Target, a GntR family transcriptional regulator from Alphaproteobacteria: MARKQDPNGEKTRPDEISQRIMADINAGVLRRGEWLKQIDLERRYDCTRIKVRDALAYLHSKRLVEHIPNRGYRVPEPDAVRESEIGEVRALLEAHAAADVIDQATDGDVARLRELAEAFREAAFNGTSFSQIEANYAFHAVLYGFCRNAVLRELMLDMRQQGPAAPVGQWQTLAQLQRATQDHFDIVDAIEQRDLNLLRRRIMAHIAGERRQEEKTDDA

Starting nanobody, numbered sequentially along its chain: QVQLVESGGGLVQPGGSLRLSCAASGSISKFQVLGWYRQAPGEQRESVASMFIGDIINYADSVKGRFTISRDNAKNTVALQMNSLKPEDTAVYYCHAARFIDGDEYEYWGQGTQVTVSS

Predicted complex (target, then binder):
């Protein structure tokens, strides 16, 4: 299968301004829903208009900021209803594809997936939001690669690109990153055991865990 | 708190049929997994049939083609139709349900119903 060209395939490292904007978003200095005005950012980071423009375009390409045509850029504000609806579709597609994962993955593939899960753990605890995005994509792209139906594989990849990137959505705390890390290993363990029932449950738990925690009361 | 209660177990001859039913004390529509497990003496509990979202169904290889899982959301029941029963199907059968809240899996189990396949 030929690799699709990333629109920003040349940019593998974020520049300094991109990193500073992202750090301020993570720290809450730039708040969710806040407009990222060109002049304000030039002043904040003591840099040129071109550097701000390029940084915002890069962050947008990674879905870390939103671009509203004719209005500008802003920090994403997740839409809980839409994110839940996306999760339902993903659960349907990925639970279906799980049978192919069990059938197609070799012991060597399991080892590869475990290495990718370890790379995500490293990015989660010692890396940047950018390295977390890259490591997560690598894990899921390999996982989806076992799907025999190429259209389904493409659709699953497309669904992951709906809404804000995880670092501005569901990975805002260390606890959320720890959960995502554990979910990846749980998925690999289920594949190693060749347990389709368990794999489907771990995938569904992972998708459900990508939502921000808001509900404290449980009618258990 | 949802409670699950199985019924329909019993003694049946090889080749016979039984229909297990699981009644829930509340709505089953909130569960993302509904299913049946069984445990024979001295063995670990094993999945027999599971129904996932979108009515994606998984059967254990040993029962495929002979057992059928179904649900009735209006009656809040899950059923297991067991045909062509074999002595190897002898076990306690448990109703199972699960839901996912914030990534945590919450499981609910019935008390079990005995199925014995013997002449």
């Amino acid at each position: 299968m030929a690799r699709k060209q990333d629109p920003n395939g040349e940019k593998t490292r974020p520049d300094e301004i991109s990193q500073r904007i992202m750090a301020d978003i993570n720290a809450g200095v730039l708040r969710r829903g806040e407009w990222l005005k060109q002049i304000d950012l030039e002043r904040r980071y003591d840099c040129t208009r071109i550097k701000v423009r390029d940084a915002l375009a890069y962050l947008h390409s990674k879905r870390l900021v939103e671009h509203i045509p004719n209005r500008g850029y802003r920090v994403p504000e997740p839409d809980a209803v839409r994110e839940s609806e996306i999760g339902e579709v993903r659960a349907l597609l990925e639970a279906h594809a799980a049978a192919d994962v069990i059938d197609q993955a070799t012991d060597g593939d399991v080892a590869r997936l475990r290495e990718l899960a370890e790379a995500f753990r490293e990015a989660a605890f010692n890396g940047t939001s950018f390295s977390q995005i890259e490591a997560n994509y690598a894990f899921h792209a390999v996982l989806y690669g076992f799907c025999r139906n190429a259209v389904l594989r493409e659709l699953m990849l497309d669904m992951r690109q709906q809404g804000p990137a995880a670092p501005v959505g569901q990975w805002q705390t260390l606890a959320q990153l720890q959960r995502a890390t554990q979910d990846h290993f749980d998925i690999v363990d289920a594949i190693e055991q060749r347990d389709l029932n368990l794999l489907r449950r771990r995938i569904m738990a992972h998708i459900a865990g990508e939502r921000r925690q808001e509900e404290k009361t449980d009618d258990a | 708190q949802v409670q699950l209660v199985e019924s329909g177990g019993g003694l049946v001859q090889p080749g016979g049929s039984l229909r297990l039913s699981c009644a829930a004390s509340g709505s089953i529509s909130k569960f993302q997994v509904l299913g049946w497990y069984r445990q024979a003496p001295g063995e670990q509990r094993e999945s027999v049939a599971s129904m996932f979202i979108g009515d994606i169904i998984n059967y254990a290889d040993s029962v495929k083609g002979r057992f059928t899982i179904s649900r009735d959301n209006a009656k809040n029941t899950v059923a297991l139709q067991m045909n062509s029963l074999k002595p190897e199907d002898t076990a306690v059968y448990y109703c199972h349900a699960a839901r996912f809240i914030d990534g945590d899996e919450y499981e609910y189990w019935g008390q079990g119903t005995q199925v014995t396949v013997s002449s």

All structures and outcomes here come from computer prediction, not measurement, and real binding may differ.

## Position 33

Problem: True or false: relative to the starting design, our first template, V33I is predicted to favor binding.

Solution: False; it is predicted to disfavor binding. In CDR1, Val33 only grazes the target's Arg201, whereas isoleucine packs against both Arg201 and Met204. Meanwhile, the binder's Phe100 trades its contact with Arg201 for one with Ala208. The added bulk may displace a well-placed neighbor.

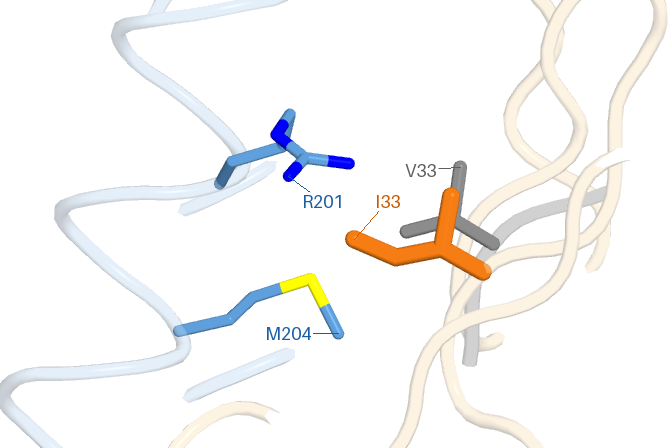
V33I beside Arg201 and Met204, with the old side chain gray, the new one orange and target residues blue. These views use one predicted model apiece and draw its polar contacts as dashes; the discussion ignores those that don't recur across predictions.

## Position 56

Problem: What does I56T do to predicted affinity?

Solution: It reduces it. Ile56, in CDR2, rests on the target's Ala95 and His96. Threonine loses both contacts and merely brushes Arg200, probably because it is too short and polar to cover this helical patch.

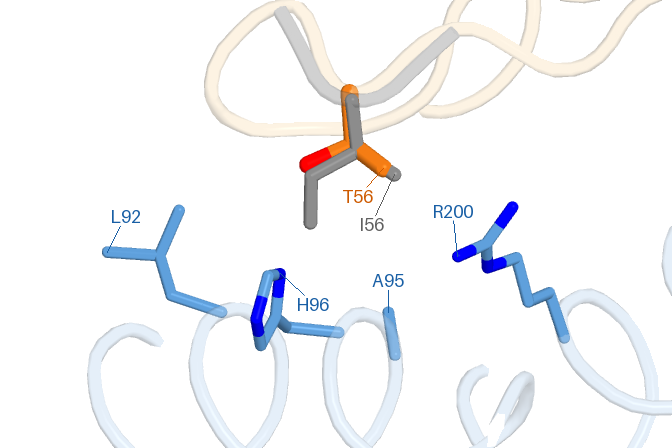
I56T with the target's Leu92, Ala95, His96 and Arg200.

## Positions 52 and 53

Problem: What would you expect from applying F52Q and I53Y together?

Solution: Expect much weaker binding. In the template's CDR2, Phe52 lies against the target's Asn197, Arg200 and Met204, and Ile53 against Ala91, Leu92 and Met204. The mutant cannot be placed reliably on the target. Losing the ring at 52 or crowding the site at 53 could each be responsible.

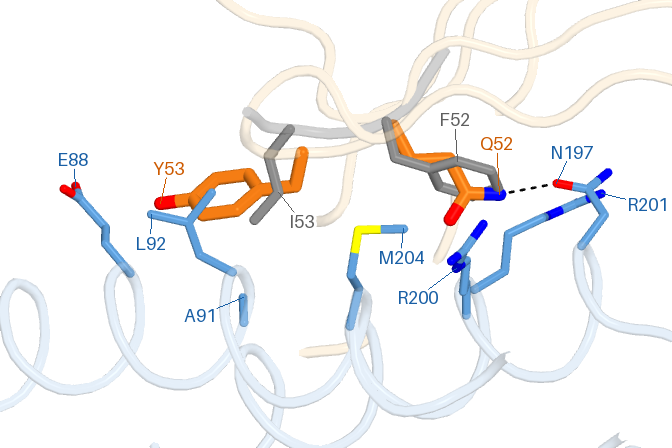
F52Q and I53Y among target residues including Ala91, Leu92, Asn197, Arg200 and Met204.

## Positions 53 and 101

Problem: Sort I53V with I101R into one of three predicted bins: stronger binder, weaker binder or no change.

Solution: Essentially no change, so the template stays. Valine preserves the hydrophobic contacts of Ile53 with the target's Ala91, Leu92 and Met204. In CDR3, Ile101 hardly reaches the target's Asp218, while arginine forms a salt bridge with Asp219. Both replacements may be neutral, or their effects may cancel.

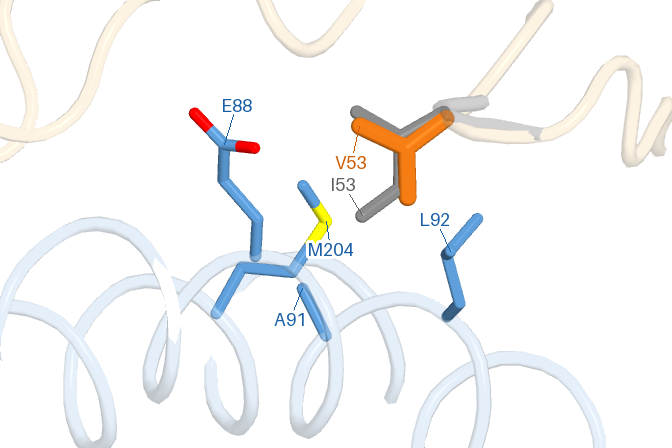
I53V with the target's Glu88, Ala91, Leu92 and Met204.

## Position 53

Problem: What is your verdict on I53E: a help, a hindrance or neither for predicted binding?

Solution: A hindrance. Of the three target residues that Ile53 packs against, glutamate keeps only Ala91, and the binder's Gln32 also loses contact with Met204. A charged group likely suits this greasy patch poorly.

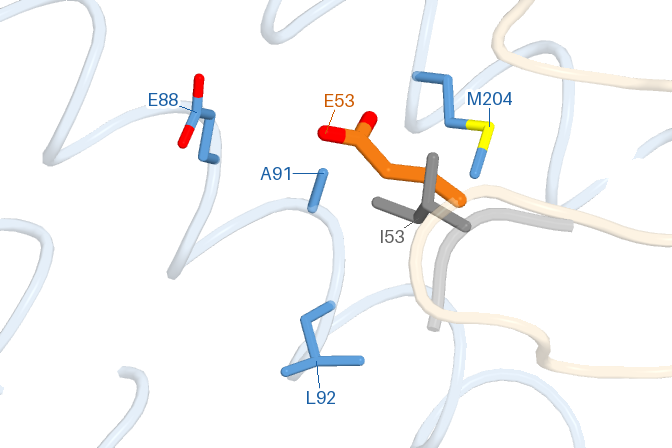
I53E near the target's Glu88, Ala91, Leu92 and Met204.

## Positions 58 and 100

Problem: Would you expect N58G with F100Y to loosen the binder's hold?

Solution: No, the predicted hold tightens, and this mutant becomes the template. Asn58, in CDR2, only skims the target's Leu196, Asn197 and Arg200, whereas Gly58 hydrogen-bonds to Asn197 through its backbone. The binder's Ser47 also bonds to Asn197, while Tyr37 and Ser50 stop doing so.

In CDR3, Phe100 packs on the target's Arg201, Met204 and Ala205. Tyrosine, with its added hydroxyl, hydrogen-bonds to the Arg201 backbone and packs on Met204, Ala205 and Ala208. Either replacement could account for the gain.

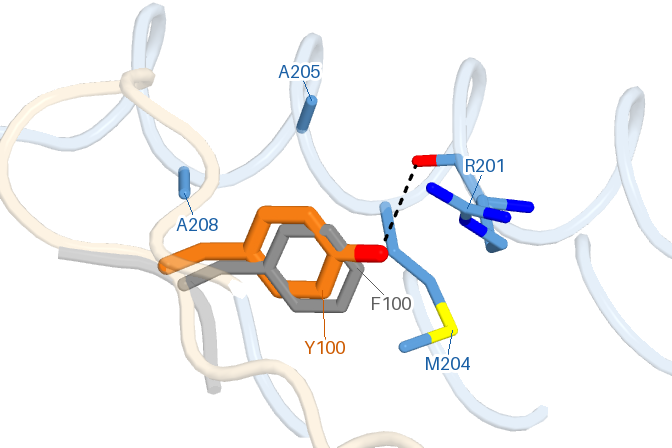
F100Y with the target's Arg201, Met204, Ala205 and Ala208.

## Positions 102 and 107

Problem: True or false: relative to the new template, D102G with E107D is predicted to favor binding.

Solution: False; the pair is predicted to disfavor it. In CDR3, Asp102 packs on the target's Arg212 and makes a backbone hydrogen bond to Arg179. Glycine loses both, leaving faint contacts with Arg179, Ala208 and Gly209. Asp107 retains the salt bridge from Glu107 to the target's Arg201. This mutant alone cannot apportion the loss.

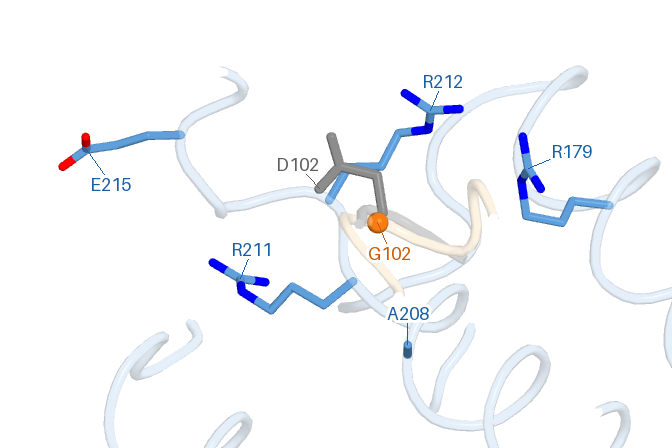
D102G near target residues including Arg179, Ala208 and Arg212.

## Position 102

Problem: What does D102I do to predicted affinity?

Solution: It reduces it sharply. The template has Asp102 against the target's Arg179 and Arg212, but the mutant yields no trustworthy binding pose. A branched, hydrophobic side chain may fit these positively charged surroundings poorly, or distort the loop.

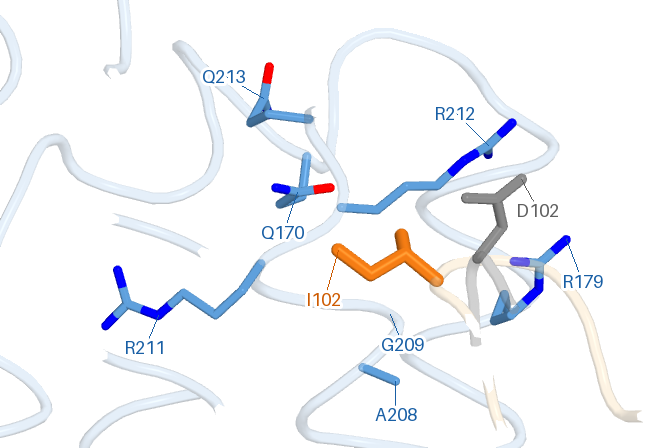
D102I laid onto the template's pose, near target residues including Arg179, Arg211 and Arg212.

## Position 107

Problem: What would you expect from E107D alone?

Solution: Expect weaker binding. Both glutamate and aspartate form a salt bridge with the target's Arg201, so the contacts do not explain the loss. Perhaps aspartate, one carbon shorter, reaches its partner less comfortably.

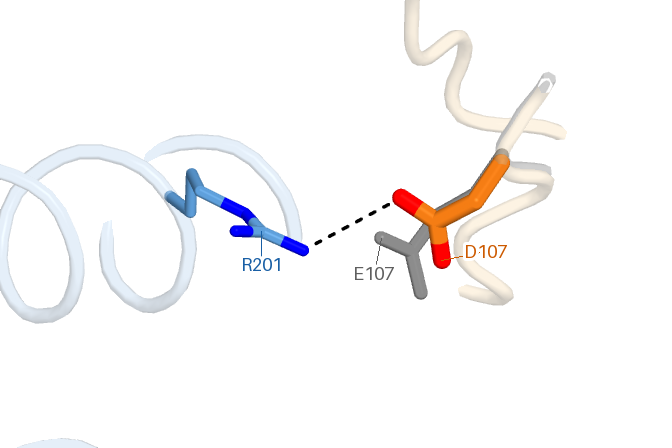
E107D with the target's Arg201.

## Positions 33 and 55

Problem: Which predicted bin takes V33I with D55G: stronger, weaker or unchanged?

Solution: Weaker. Isoleucine again packs on the target's Arg201 and Met204, which Val33 touches only lightly. Position 55, in CDR2, makes no lasting contact as either aspartate or glycine. Elsewhere, the binder's Asp102 loses its backbone bond to Arg179, and Glu105 its salt bridge to Arg202. This fits the earlier suggestion that bulk at 33 disturbs CDR3, though D55G may contribute.

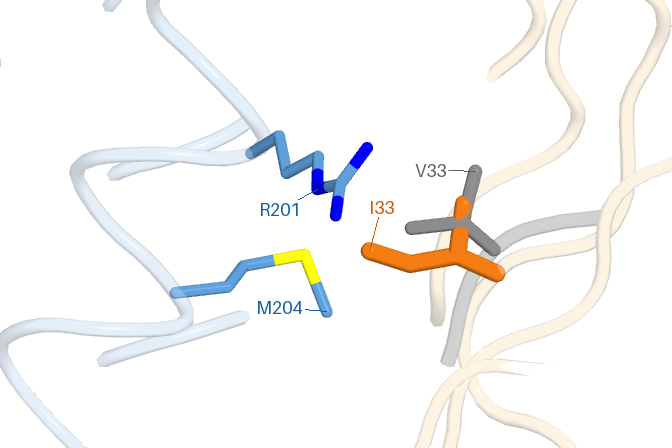
V33I with the target's Arg201 and Met204.

## Positions 52 and 103

Problem: Are F52W and G103W together a help, a hindrance or neither for predicted binding?

Solution: A major hindrance. In the template, Phe52 packs on the target's Asn197, Arg200 and Met204, while Gly103, in CDR3, sits lightly against Arg179, Ala205, Ala208 and Gly209. No convincing complex emerges for the mutant. Tryptophan could be too large at either site.

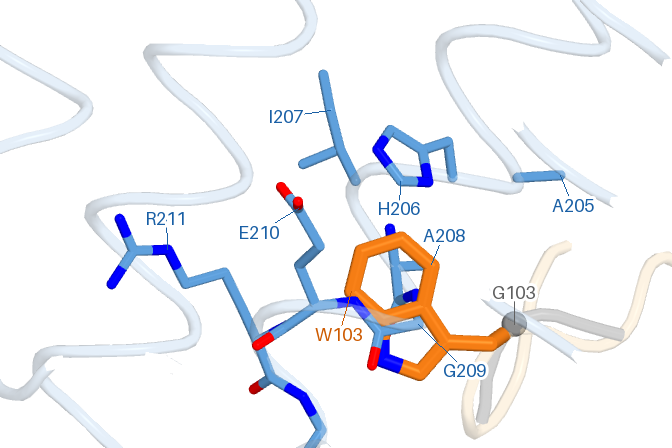
G103W laid onto the template's pose, beside target residues Ala205 through Arg212.

## Position 104

Problem: Would you expect D104G to loosen the binder's hold?

Solution: No, it is predicted to tighten it, and this mutant becomes the template. Asp104, in CDR3, forms a salt bridge with the target's Arg179, whereas glycine only brushes Arg179, Ala205, Ala208 and Gly209. The binder's Asp102 also loses its backbone bond to Arg179, while the binder's His96 gains packing on Arg201. The contacts do not readily explain the gain, but glycine's flexibility may let the loop settle more favorably.

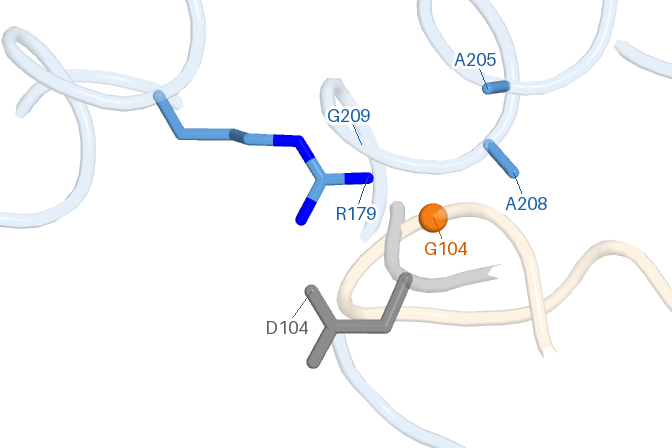
D104G with the target's Arg179, Ala205, Ala208 and Gly209.

## Positions 96 and 102

Problem: True or false: relative to this template, H96W with D102Q is predicted to favor binding.

Solution: False; predicted binding weakens. At binder position 96, in CDR3, histidine and tryptophan both pack on the target's Arg201. Asp102 now lies against the target's Arg211 and Gln213 and hydrogen-bonds to the Gln213 backbone. Glutamine packs on Gln213 and Glu214 without that bond, although the binder's Tyr100 gains a backbone bond to Arg211. Losing aspartate may be the cost, but the tryptophan cannot be ruled out.

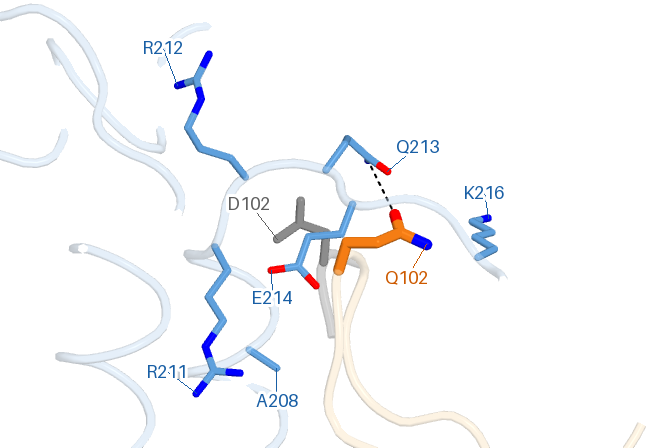
D102Q near target residues including Arg211, Gln213 and Glu214.

## Position 108

Problem: What does Y108H do to predicted affinity?

Solution: It greatly reduces it. Tyr108, in CDR3, hydrogen-bonds to the backbone of Asp219 and Ala220 at the end of the target chain. Histidine holds no consistent contact, probably because it lacks tyrosine's reach and hydroxyl.

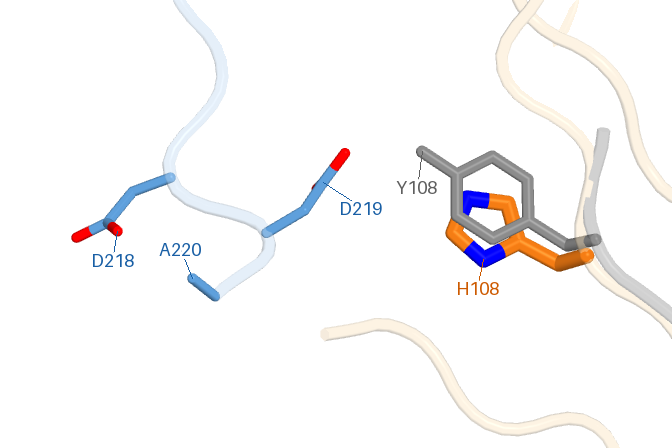
Y108H with the target's Asp218, Asp219 and Ala220.

## Position 99

Problem: What would you expect from R99K?

Solution: Expect roughly unchanged binding, so the template stays. Arg99, in CDR3, packs against the target's Asp219 and forms a salt bridge with it. Lysine keeps the charge but makes no persistent contact, which suggests that this bridge contributes little.

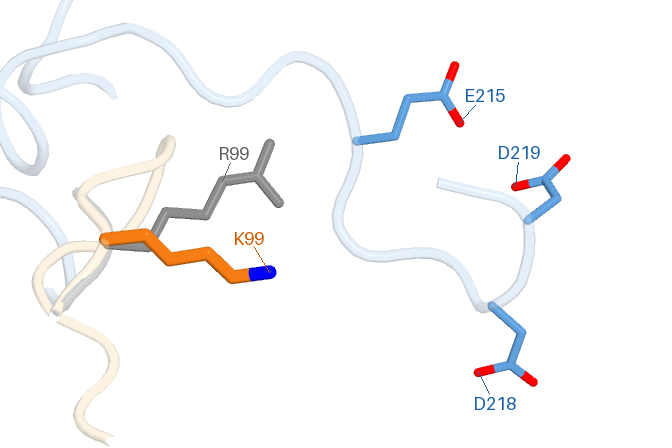
R99K with the target's Glu215, Asp218 and Asp219.

## Position 103, proline

Problem: Sort G103P by predicted binding: stronger, weaker or unchanged.

Solution: Much weaker. The backbone of Gly103 now hydrogen-bonds to the target's Arg179, while the mutant has no dependable pose. Proline's ring restricts the backbone and may forbid a loop shape that glycine allows.

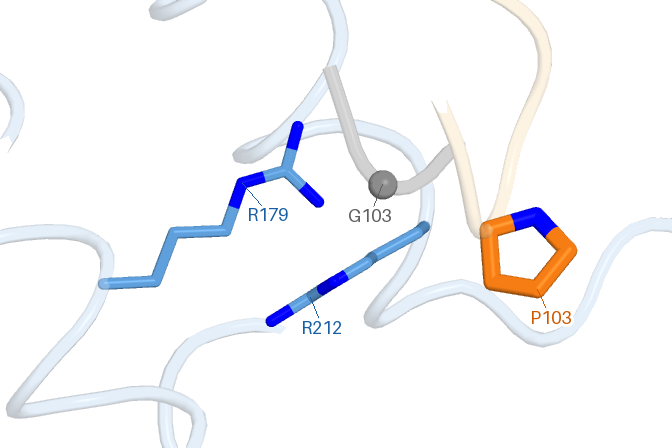
G103P with the target's Arg179 and Arg212.

## Position 103, aspartate

Problem: Is G103D a help, a hindrance or neither for predicted binding?

Solution: A serious hindrance. Aspartate loses glycine's backbone bond to the target's Arg179 and finds no stable partner. The binder's Val33 gains packing on Arg201, but Glu105 loses its salt bridge to that residue. Together with the proline and tryptophan mutants, this suggests that the site needs glycine's small size or backbone freedom.

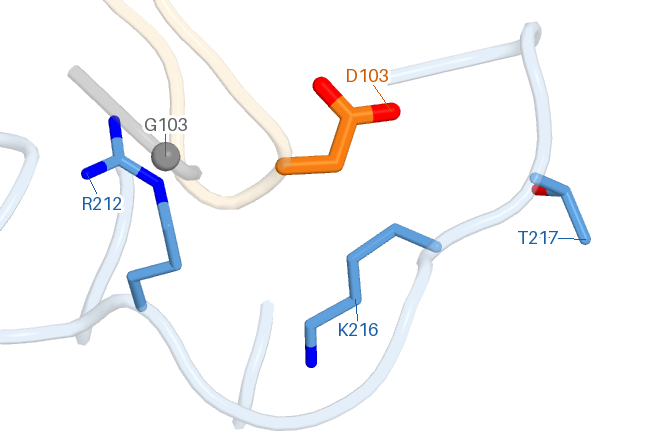
G103D with the template laid onto the mutant's pose, near the target's Arg212, Lys216 and Thr217.

## What this target wants

The best design carries N58G, F100Y and D104G. It is predicted to bind far better than the starting nanobody, with moderate confidence in the modelled interface.

Final sequence: QVQLVESGGGLVQPGGSLRLSCAASGSISKFQVLGWYRQAPGEQRESVASMFIGDIIGYADSVKGRFTISRDNAKNTVALQMNSLKPEDTAVYYCHAARYIDGGEYEYWGQGTQVTVSS

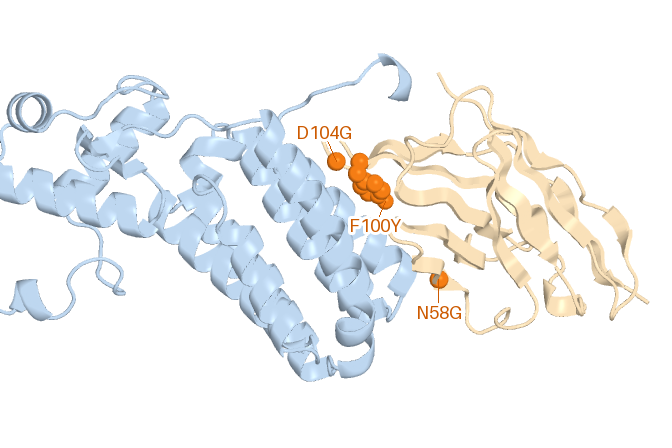
The final complex, with the target pale blue, the binder pale orange and side chains that differ from the start as orange spheres.

The predictions favor a hydrophobic CDR2 against the target's helices: Phe52 on Asn197, Arg200 and Met204, isoleucine or perhaps valine at 53 on Ala91, Leu92 and Met204, and Ile56 on Ala95 and His96. Gly58 and Tyr100 are favored as a pair, the first bonding to the target's Asn197 and the second lying along Arg201, Met204 and Ala205.

Around the target's Arg201, the binder's Tyr37 supplies a hydrogen bond, and Glu105 and Glu107 supply salt bridges, with glutamate preferred to aspartate at 107. Elsewhere in CDR3, the predictions favor aspartate at 102, glycine at 103 and 104 near the target's Arg179, and tyrosine at 108 to reach the end of the target chain.

They disfavor extra bulk at 33, charge at 53, a small polar residue at 56, a hydrophobic one at 102, and the side chains tried at 103. An added contact does not guarantee better predicted binding, and a salt bridge is not always worth keeping.